# Fitting a helical minibinder to an adaptin-like protein

How can a small protein grip a surface where greasy side chains lie next to charged ones? This mostly helical site presents leucines, valines and methionines, which favor burial, alongside arginines and histidines, which need water or polar partners. It belongs to a clathrin/coatomer adaptor adaptin-like N-terminal domain-containing protein from flowering plants (Mesangiospermae). The binder has 66 residues, arranged as two helices joined by a loop. All structures and binding effects here are predicted by computation, not measured in a laboratory.

Target sequence: MMNSLRCGKRWSTISVKLKQTTKALCRRCKEVLDIVPNPHYLHRMMVLRAISLMAPVMGSEITCSKFLPVVVEASKDRVANVKFNVAKLLQSLIPIVDQSVVEKTIRQCLVDLSENPDVDVRYFANQAICSIDDAAAVQS

Starting binder: GLYQRLRELQAKFERILQQFVALGEAVRKSGRPEEPESDQRLKELAQGLVRTAEQIGEVVDAIERQ

Structure prediction before any mutation:
């Protein structure tokens, strides 16, 4: 169901092969994310870097189901450096995920970040929010 | 010193990550289901990332003890 609106087609054989490939890739991407449990913020930054490189090429399903939850959790990090890098990463995910995810999940996370006491966190959060608004205006 | 070691490990992490991403993209574009050699290579790259992250943690711990 999720992919039928974008594709407009049902390719039974091709769809099965794509699902099997996505599942294998999803498993390996999750293994990369296993570096998260370290208390030092550099490890959290390394996970954000990995997601930033993986998301454009691994597809919207893996990004929405596996990467985005990790990014949203990182937005709540106590370290401002992590938070403003989350804002930058969320901006890069806008063209990758469905508009409903942008409006429901990404925008809300960015609004929360735009209220942070740190000036850099607010700056990057607001820049990303403007990007959402600009993309919506072009599409309309 | 420890800071040079840290920079070397961060560069290694980046190199392995670039290889993982490139291979993952190739696998996705091929559309073929789980090829054993490609899947094994992705697994090895992911394990390398985890091990490199562990080494970075050890160096950071050592720096913080100075």

Each mutant is made from the incumbent, the best design so far, and compared with it.

## P33A

What happens when Pro33, in the binder's loop, becomes alanine?

Result: The mutant outperforms the starting design in silico and becomes the incumbent. Pro33 rests against target Lys17 and Gln20, whereas Ala33 sits on target Thr21. Elsewhere, binder Gly31 gains a backbone hydrogen bond to that threonine, binder Glu34 meets target Gln20, and binder Val21 reaches target Val57. Proline restricts the backbone, so removing it may let the loop settle more comfortably.

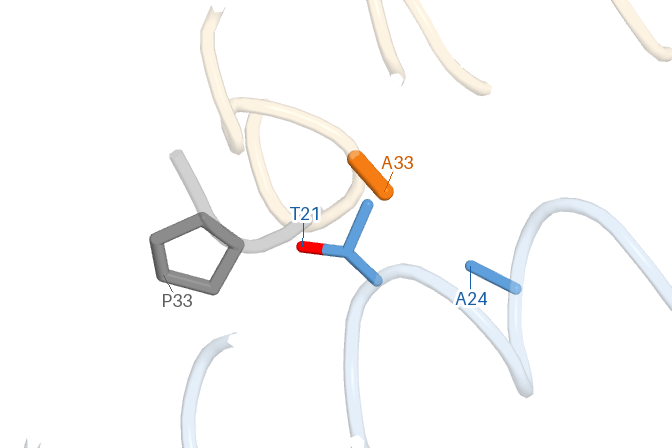
P33A near target Thr21 and Ala24, with the old binder laid onto the new pose, the old side chain gray, the new one orange and target residues blue. These views use one predicted model apiece and draw its polar contacts as dashes; the text goes by what most predictions agree on, which may be fewer bonds.

## R28M

How does methionine compare with Arg28 in the binder's first helix?

Result: The predicted effect is strongly negative, and arginine stays. Binder Arg28 lies against target Leu25 and Met58 and hydrogen-bonds to the Met58 backbone. The mutant has no reliable modelled pose, so its contacts are unknown. Methionine offers a greasy chain but cannot donate that hydrogen bond, a plausible reason for the loss.

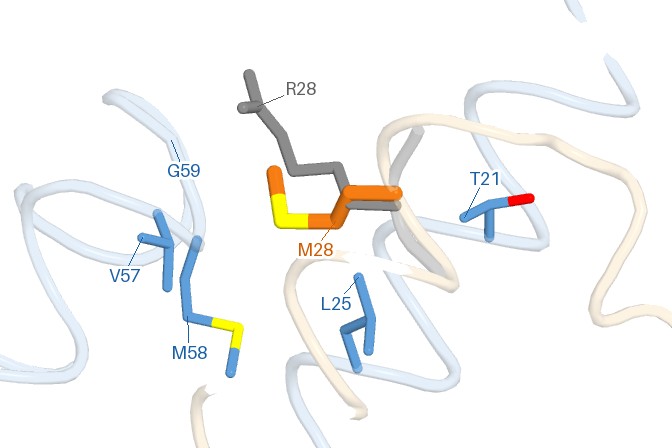
R28M laid onto the earlier pose, near target Thr21, Leu25, Val57, Met58 and Gly59.

## L17F

What does phenylalanine do in place of binder Leu17, midway along the first helix?

Result: This mutant is far less likely to bind, by the model, and is dropped. Leu17 nestles against target Arg49, Ala50 and Leu53, while the mutant cannot be placed with confidence. A broad, rigid ring may not fit where the smaller, branched leucine meets the target helix.

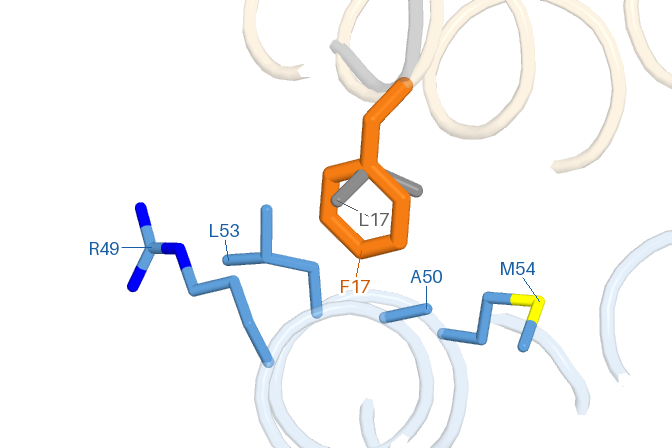
L17F laid onto the earlier pose, beside target Arg49, Ala50, Leu53 and Met54.

## E54R

What follows from reversing the charge at Glu54, in the binder's second helix?

Result: The predicted effect is positive, making P33A/E54R the incumbent. Glu54 has no lasting contact with the target, and Arg54 only grazes target His43. So light a touch does not explain the gain. Longer-range electrostatics or arginine's greater tendency to form helices might contribute.

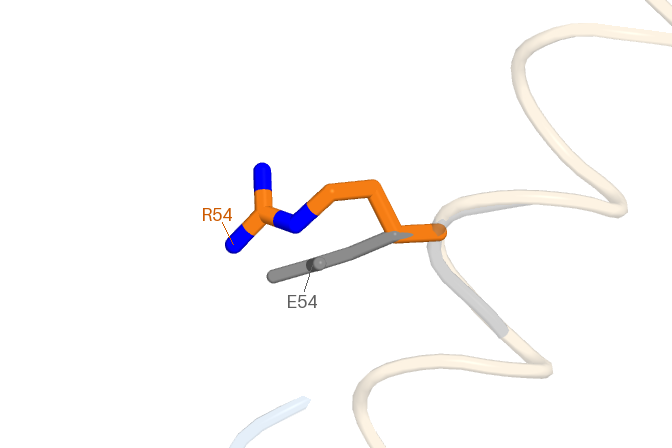
E54R, with no target residue close enough to be drawn.

## F20W

How does the design respond when Phe20, in the binder's first helix, becomes tryptophan?

Result: It underperforms the incumbent by a wide margin in silico, so phenylalanine is retained. Phe20 sits among target Arg28, Cys29, Val32, Met54 and Met58, bridging two helices. No dependable pose emerges with tryptophan, whose fused rings and polar NH may be a poor match for this largely nonpolar pocket.

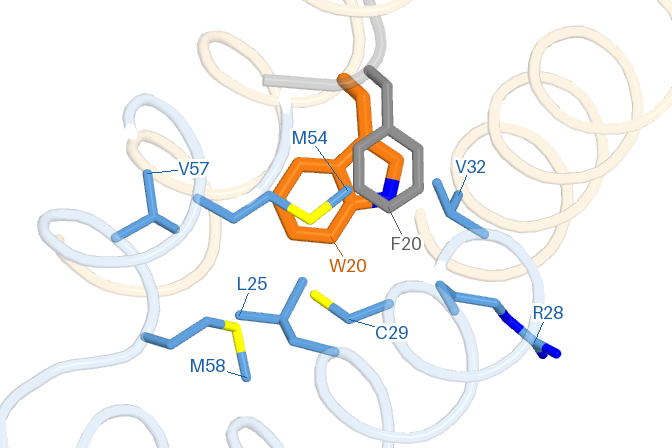
F20W among target residues including Arg28, Cys29, Val32, Met54 and Met58.

## E25A

What if Glu25, in the binder's first helix, is shortened to alanine?

Result: The predicted effect is neutral, and the mutation is not carried forward. Both Glu25 and Ala25 lean on target Val57. The contact probably relies on the part of the side chain nearest the backbone, with the carboxylate adding little.

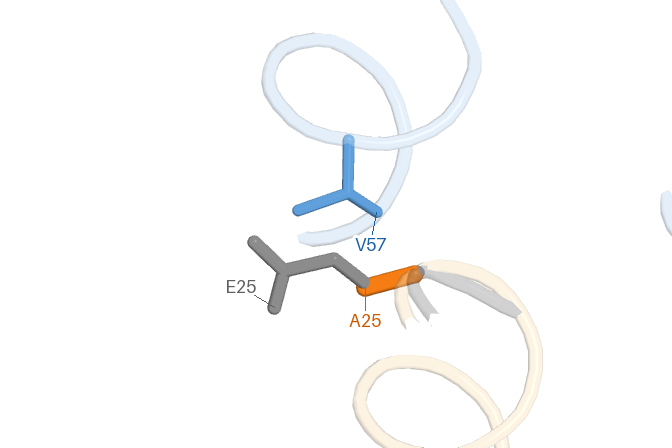
E25A beside target Val57.

## R28Y

How does tyrosine fare in place of the binder's Arg28?

Result: By the model, the mutant is much less likely to bind, and the incumbent stands. No trustworthy pose shows whether tyrosine keeps arginine's contacts with target Leu25 and Met58. Its hydroxyl can donate a hydrogen bond, but from a stiff ring. Together with R28M, this suggests that reaching the Met58 backbone takes both a donor and a long, flexible chain.

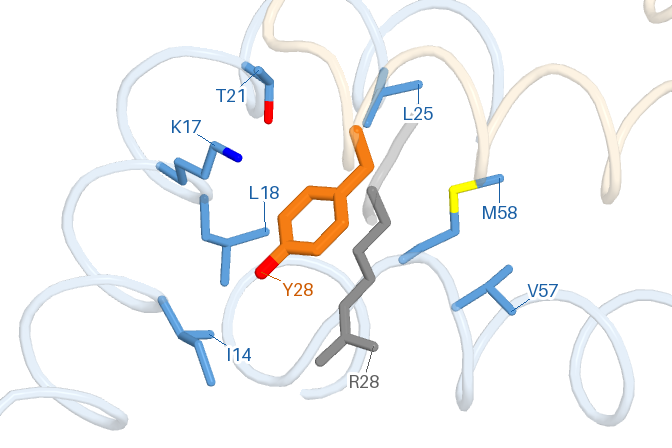
R28Y with nearby target residues including Lys17, Thr21, Leu25, Val57 and Met58.

## A46L

What comes of exchanging Ala46, in the binder's second helix, for leucine?

Result: The mutant underperforms severely in silico and is set aside. Ala46 lightly brushes target Arg28, Glu31 and Val32, and the leucine version finds no convincing placement. Light contact need not mean spare room: alanine may be what lets this helix lie close to the target.

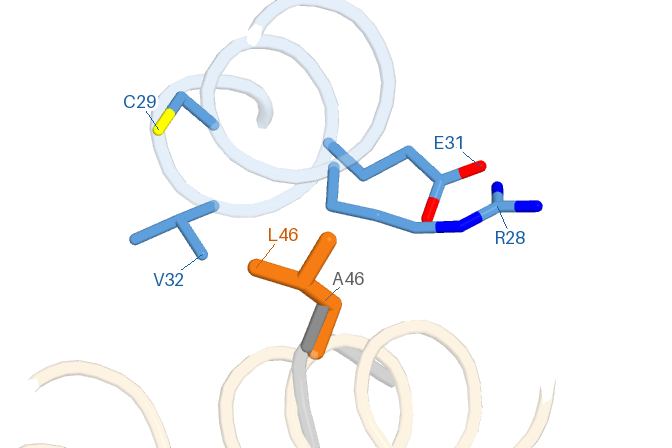
A46L laid onto the earlier pose, facing target Arg28, Cys29, Glu31 and Val32.

## V27A

What changes when binder Val27, late in the first helix, becomes alanine?

Result: The mutant is about as likely to bind as the incumbent, by the model, so valine remains. Val27 presses on target Leu25, whereas Ala27 only skims target Thr21 and Leu25. Meanwhile binder Ala33 picks up a contact with that leucine, which may offset the lost packing.

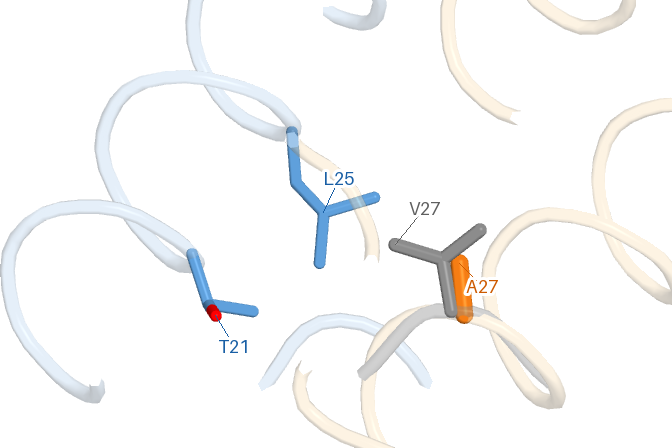
V27A next to target Thr21 and Leu25.

## V21L

How does leucine compare with Val21 in the binder's first helix?

Result: The predicted effect is large and negative, leaving the incumbent unchanged. Val21 fits against a hydrophobic patch formed by target Leu53, Met54 and Val57. The mutant's pose is too uncertain to assign contacts. Since leucine is also nonpolar, its extra length or different branching is the likelier problem.

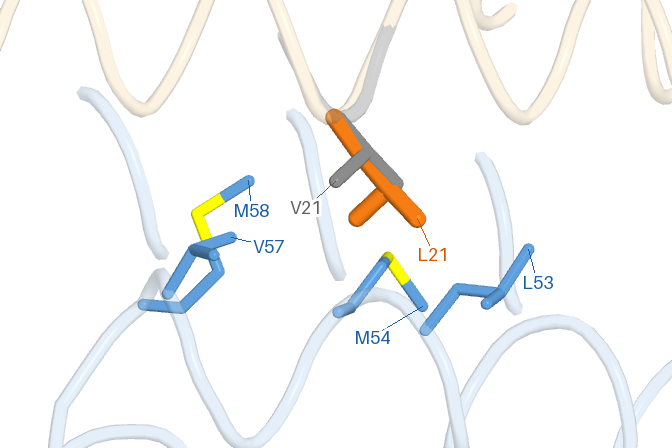
V21L laid onto the earlier pose, against target Leu53, Met54, Val57 and Met58.

## L17F on the P33A/E54R background

What does phenylalanine do at binder position 17 now that Arg54 is present?

Result: Again the mutant heavily underperforms in silico, and leucine is kept. Leu17 still contacts target Arg49, Ala50 and Leu53 in the incumbent, and Phe17 again yields no credible arrangement. The repeat points to a local problem of fit that the charge change on the other helix does not relieve.

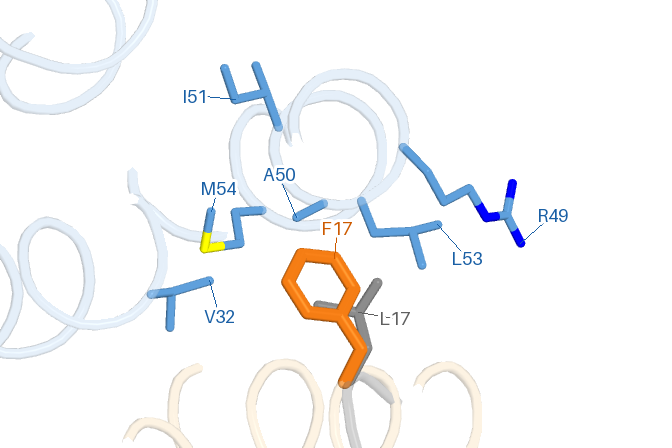
L17F laid onto the earlier pose, with target Val32, Arg49, Ala50, Ile51, Leu53 and Met54.

## F20L

What happens when the binder's Phe20 becomes leucine?

Result: Binding is far less likely, by the model, and the mutation is discarded. The phenyl ring spans target Arg28, Cys29 and Val32 on one side and Met54 and Met58 on the other. The mutant cannot be positioned reliably, but leucine may be too small to bridge that gap. With tryptophan also faring badly, the pocket appears to select for phenylalanine's size and shape.

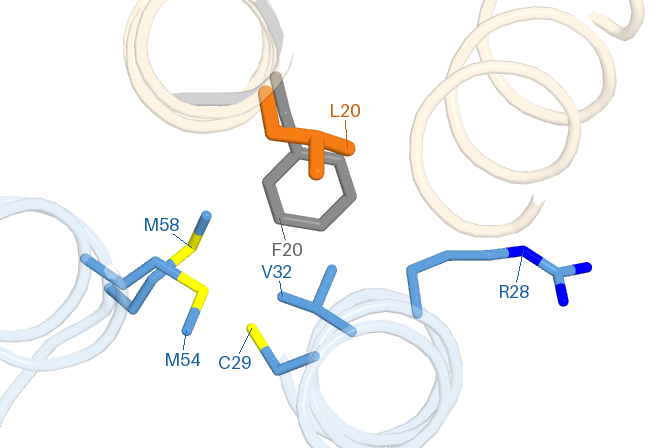
F20L laid onto the earlier pose, among target Arg28, Cys29, Val32, Met54 and Met58.

## F13W

How does tryptophan fare in place of Phe13, in the binder's first helix?

Result: The mutant is more likely to bind, by the model, and P33A/E54R/F13W becomes the incumbent. Phe13 touches target Ile35 and Met46. Trp13 keeps Met46, gives up Ile35 and extends to target Arg49 and Ala50. The larger ring probably covers more of that helix, and methionine and arginine are both common partners for aromatic side chains.

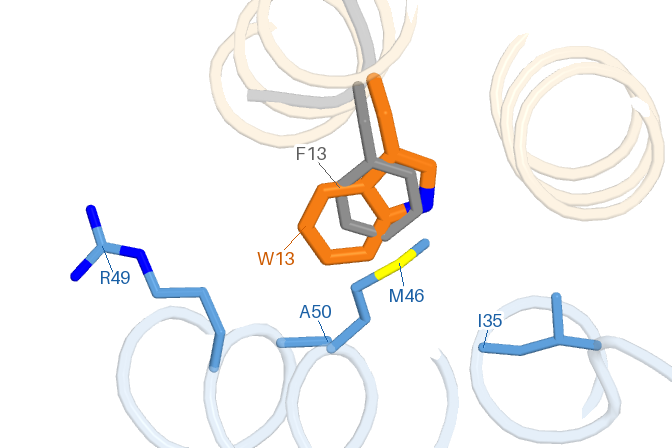
F13W with target Ile35, Met46, Arg49 and Ala50.

## A22R

What does arginine do in place of Ala22, in the binder's first helix?

Result: The mutant performs on a par with the incumbent in silico and is not adopted. Neither alanine nor arginine makes a persistent contact with the target here. Unlike its binder neighbor Val21, this position probably faces solvent, where a long, charged side chain is easily accommodated.

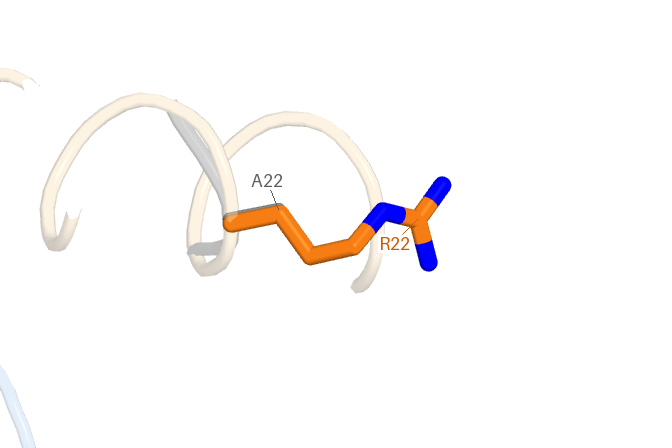
A22R, with no target residue near enough to appear.

## E64V

What if Glu64, near the end of the binder's second helix, becomes valine?

Result: The predicted effect is negligible, so glutamate stays. Glu64 hydrogen-bonds to target His40 in the starting design but only just reaches it in the incumbent, and Val64 has no stable target contact. There seems to be little to lose at this edge of the interface.

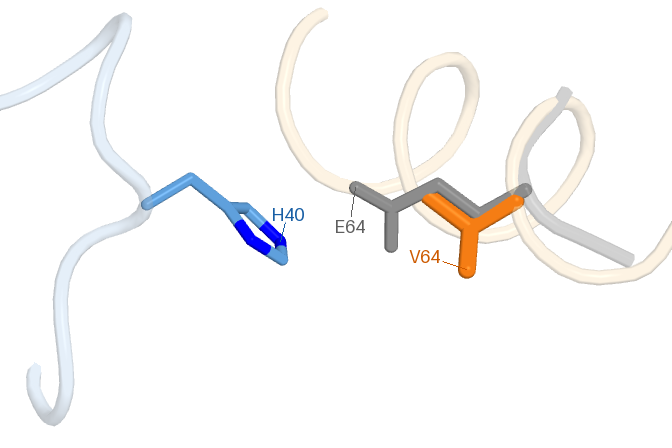
E64V near target His40.

## I56M

How does methionine compare with Ile56 in the binder's second helix?

Result: The two designs are roughly level in silico, and isoleucine is retained. Either side chain rests on target Leu42 and Met46. This patch appears to accept a branched or an unbranched hydrophobic partner of similar size.

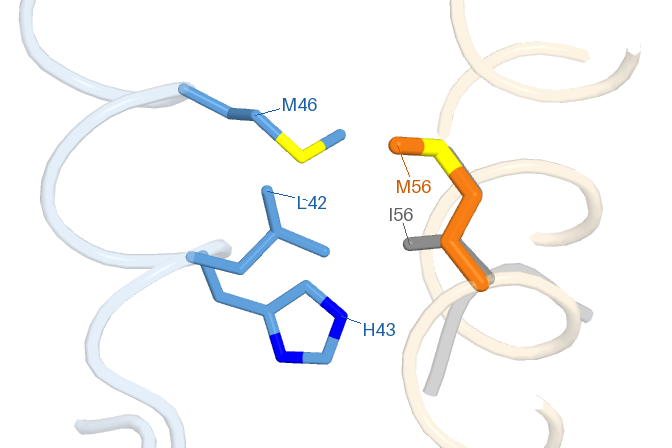
I56M beside target Leu42, His43 and Met46.

## P33A/E54R/F13W

The best design of the series carries P33A/E54R/F13W. By the model, it is far more likely to bind than the starting design, and its interface is predicted with confidence.

Final binder: GLYQRLRELQAKWERILQQFVALGEAVRKSGRAEEPESDQRLKELAQGLVRTARQIGEVVDAIERQ

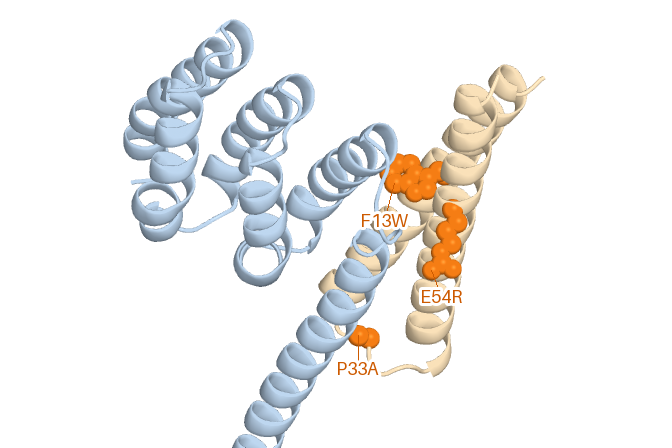
The whole final complex, with the target pale blue, the binder pale orange and the side chains changed by P33A/E54R/F13W as orange spheres.

## What does this target want from a binder?

The predictions favor a closely fitted hydrophobic face on the binder's first helix: phenylalanine at 20 between target Val32 and Met54, leucine at 17 against target Ala50 and Leu53, and valine at 21 on target Leu53, Met54 and Val57. Position 13 has room for tryptophan, lying over target Met46, Arg49 and Ala50.

Around that core, they favor arginine at binder position 28, which hydrogen-bonds to the backbone of target Met58. Modelled salt bridges join binder Glu14 to target Arg49 and binder Asp39 to target Arg28, though no mutant tests them. Alanine is preferred to proline at binder position 33, and arginine to glutamate at 54. Arg54 lies against target Val36 in the final complex, but the cause of its advantage remains uncertain.

Binder positions 22, 25, 27, 56 and 64 tolerate the substitutions tried, without clear gain. The predictions argue against enlarging binder Leu17, Val21 or Ala46, resizing Phe20 in either direction, or trading the binder's Arg28 for methionine or tyrosine. At this site, hydrophobic bulk appears to help only where its shape fits.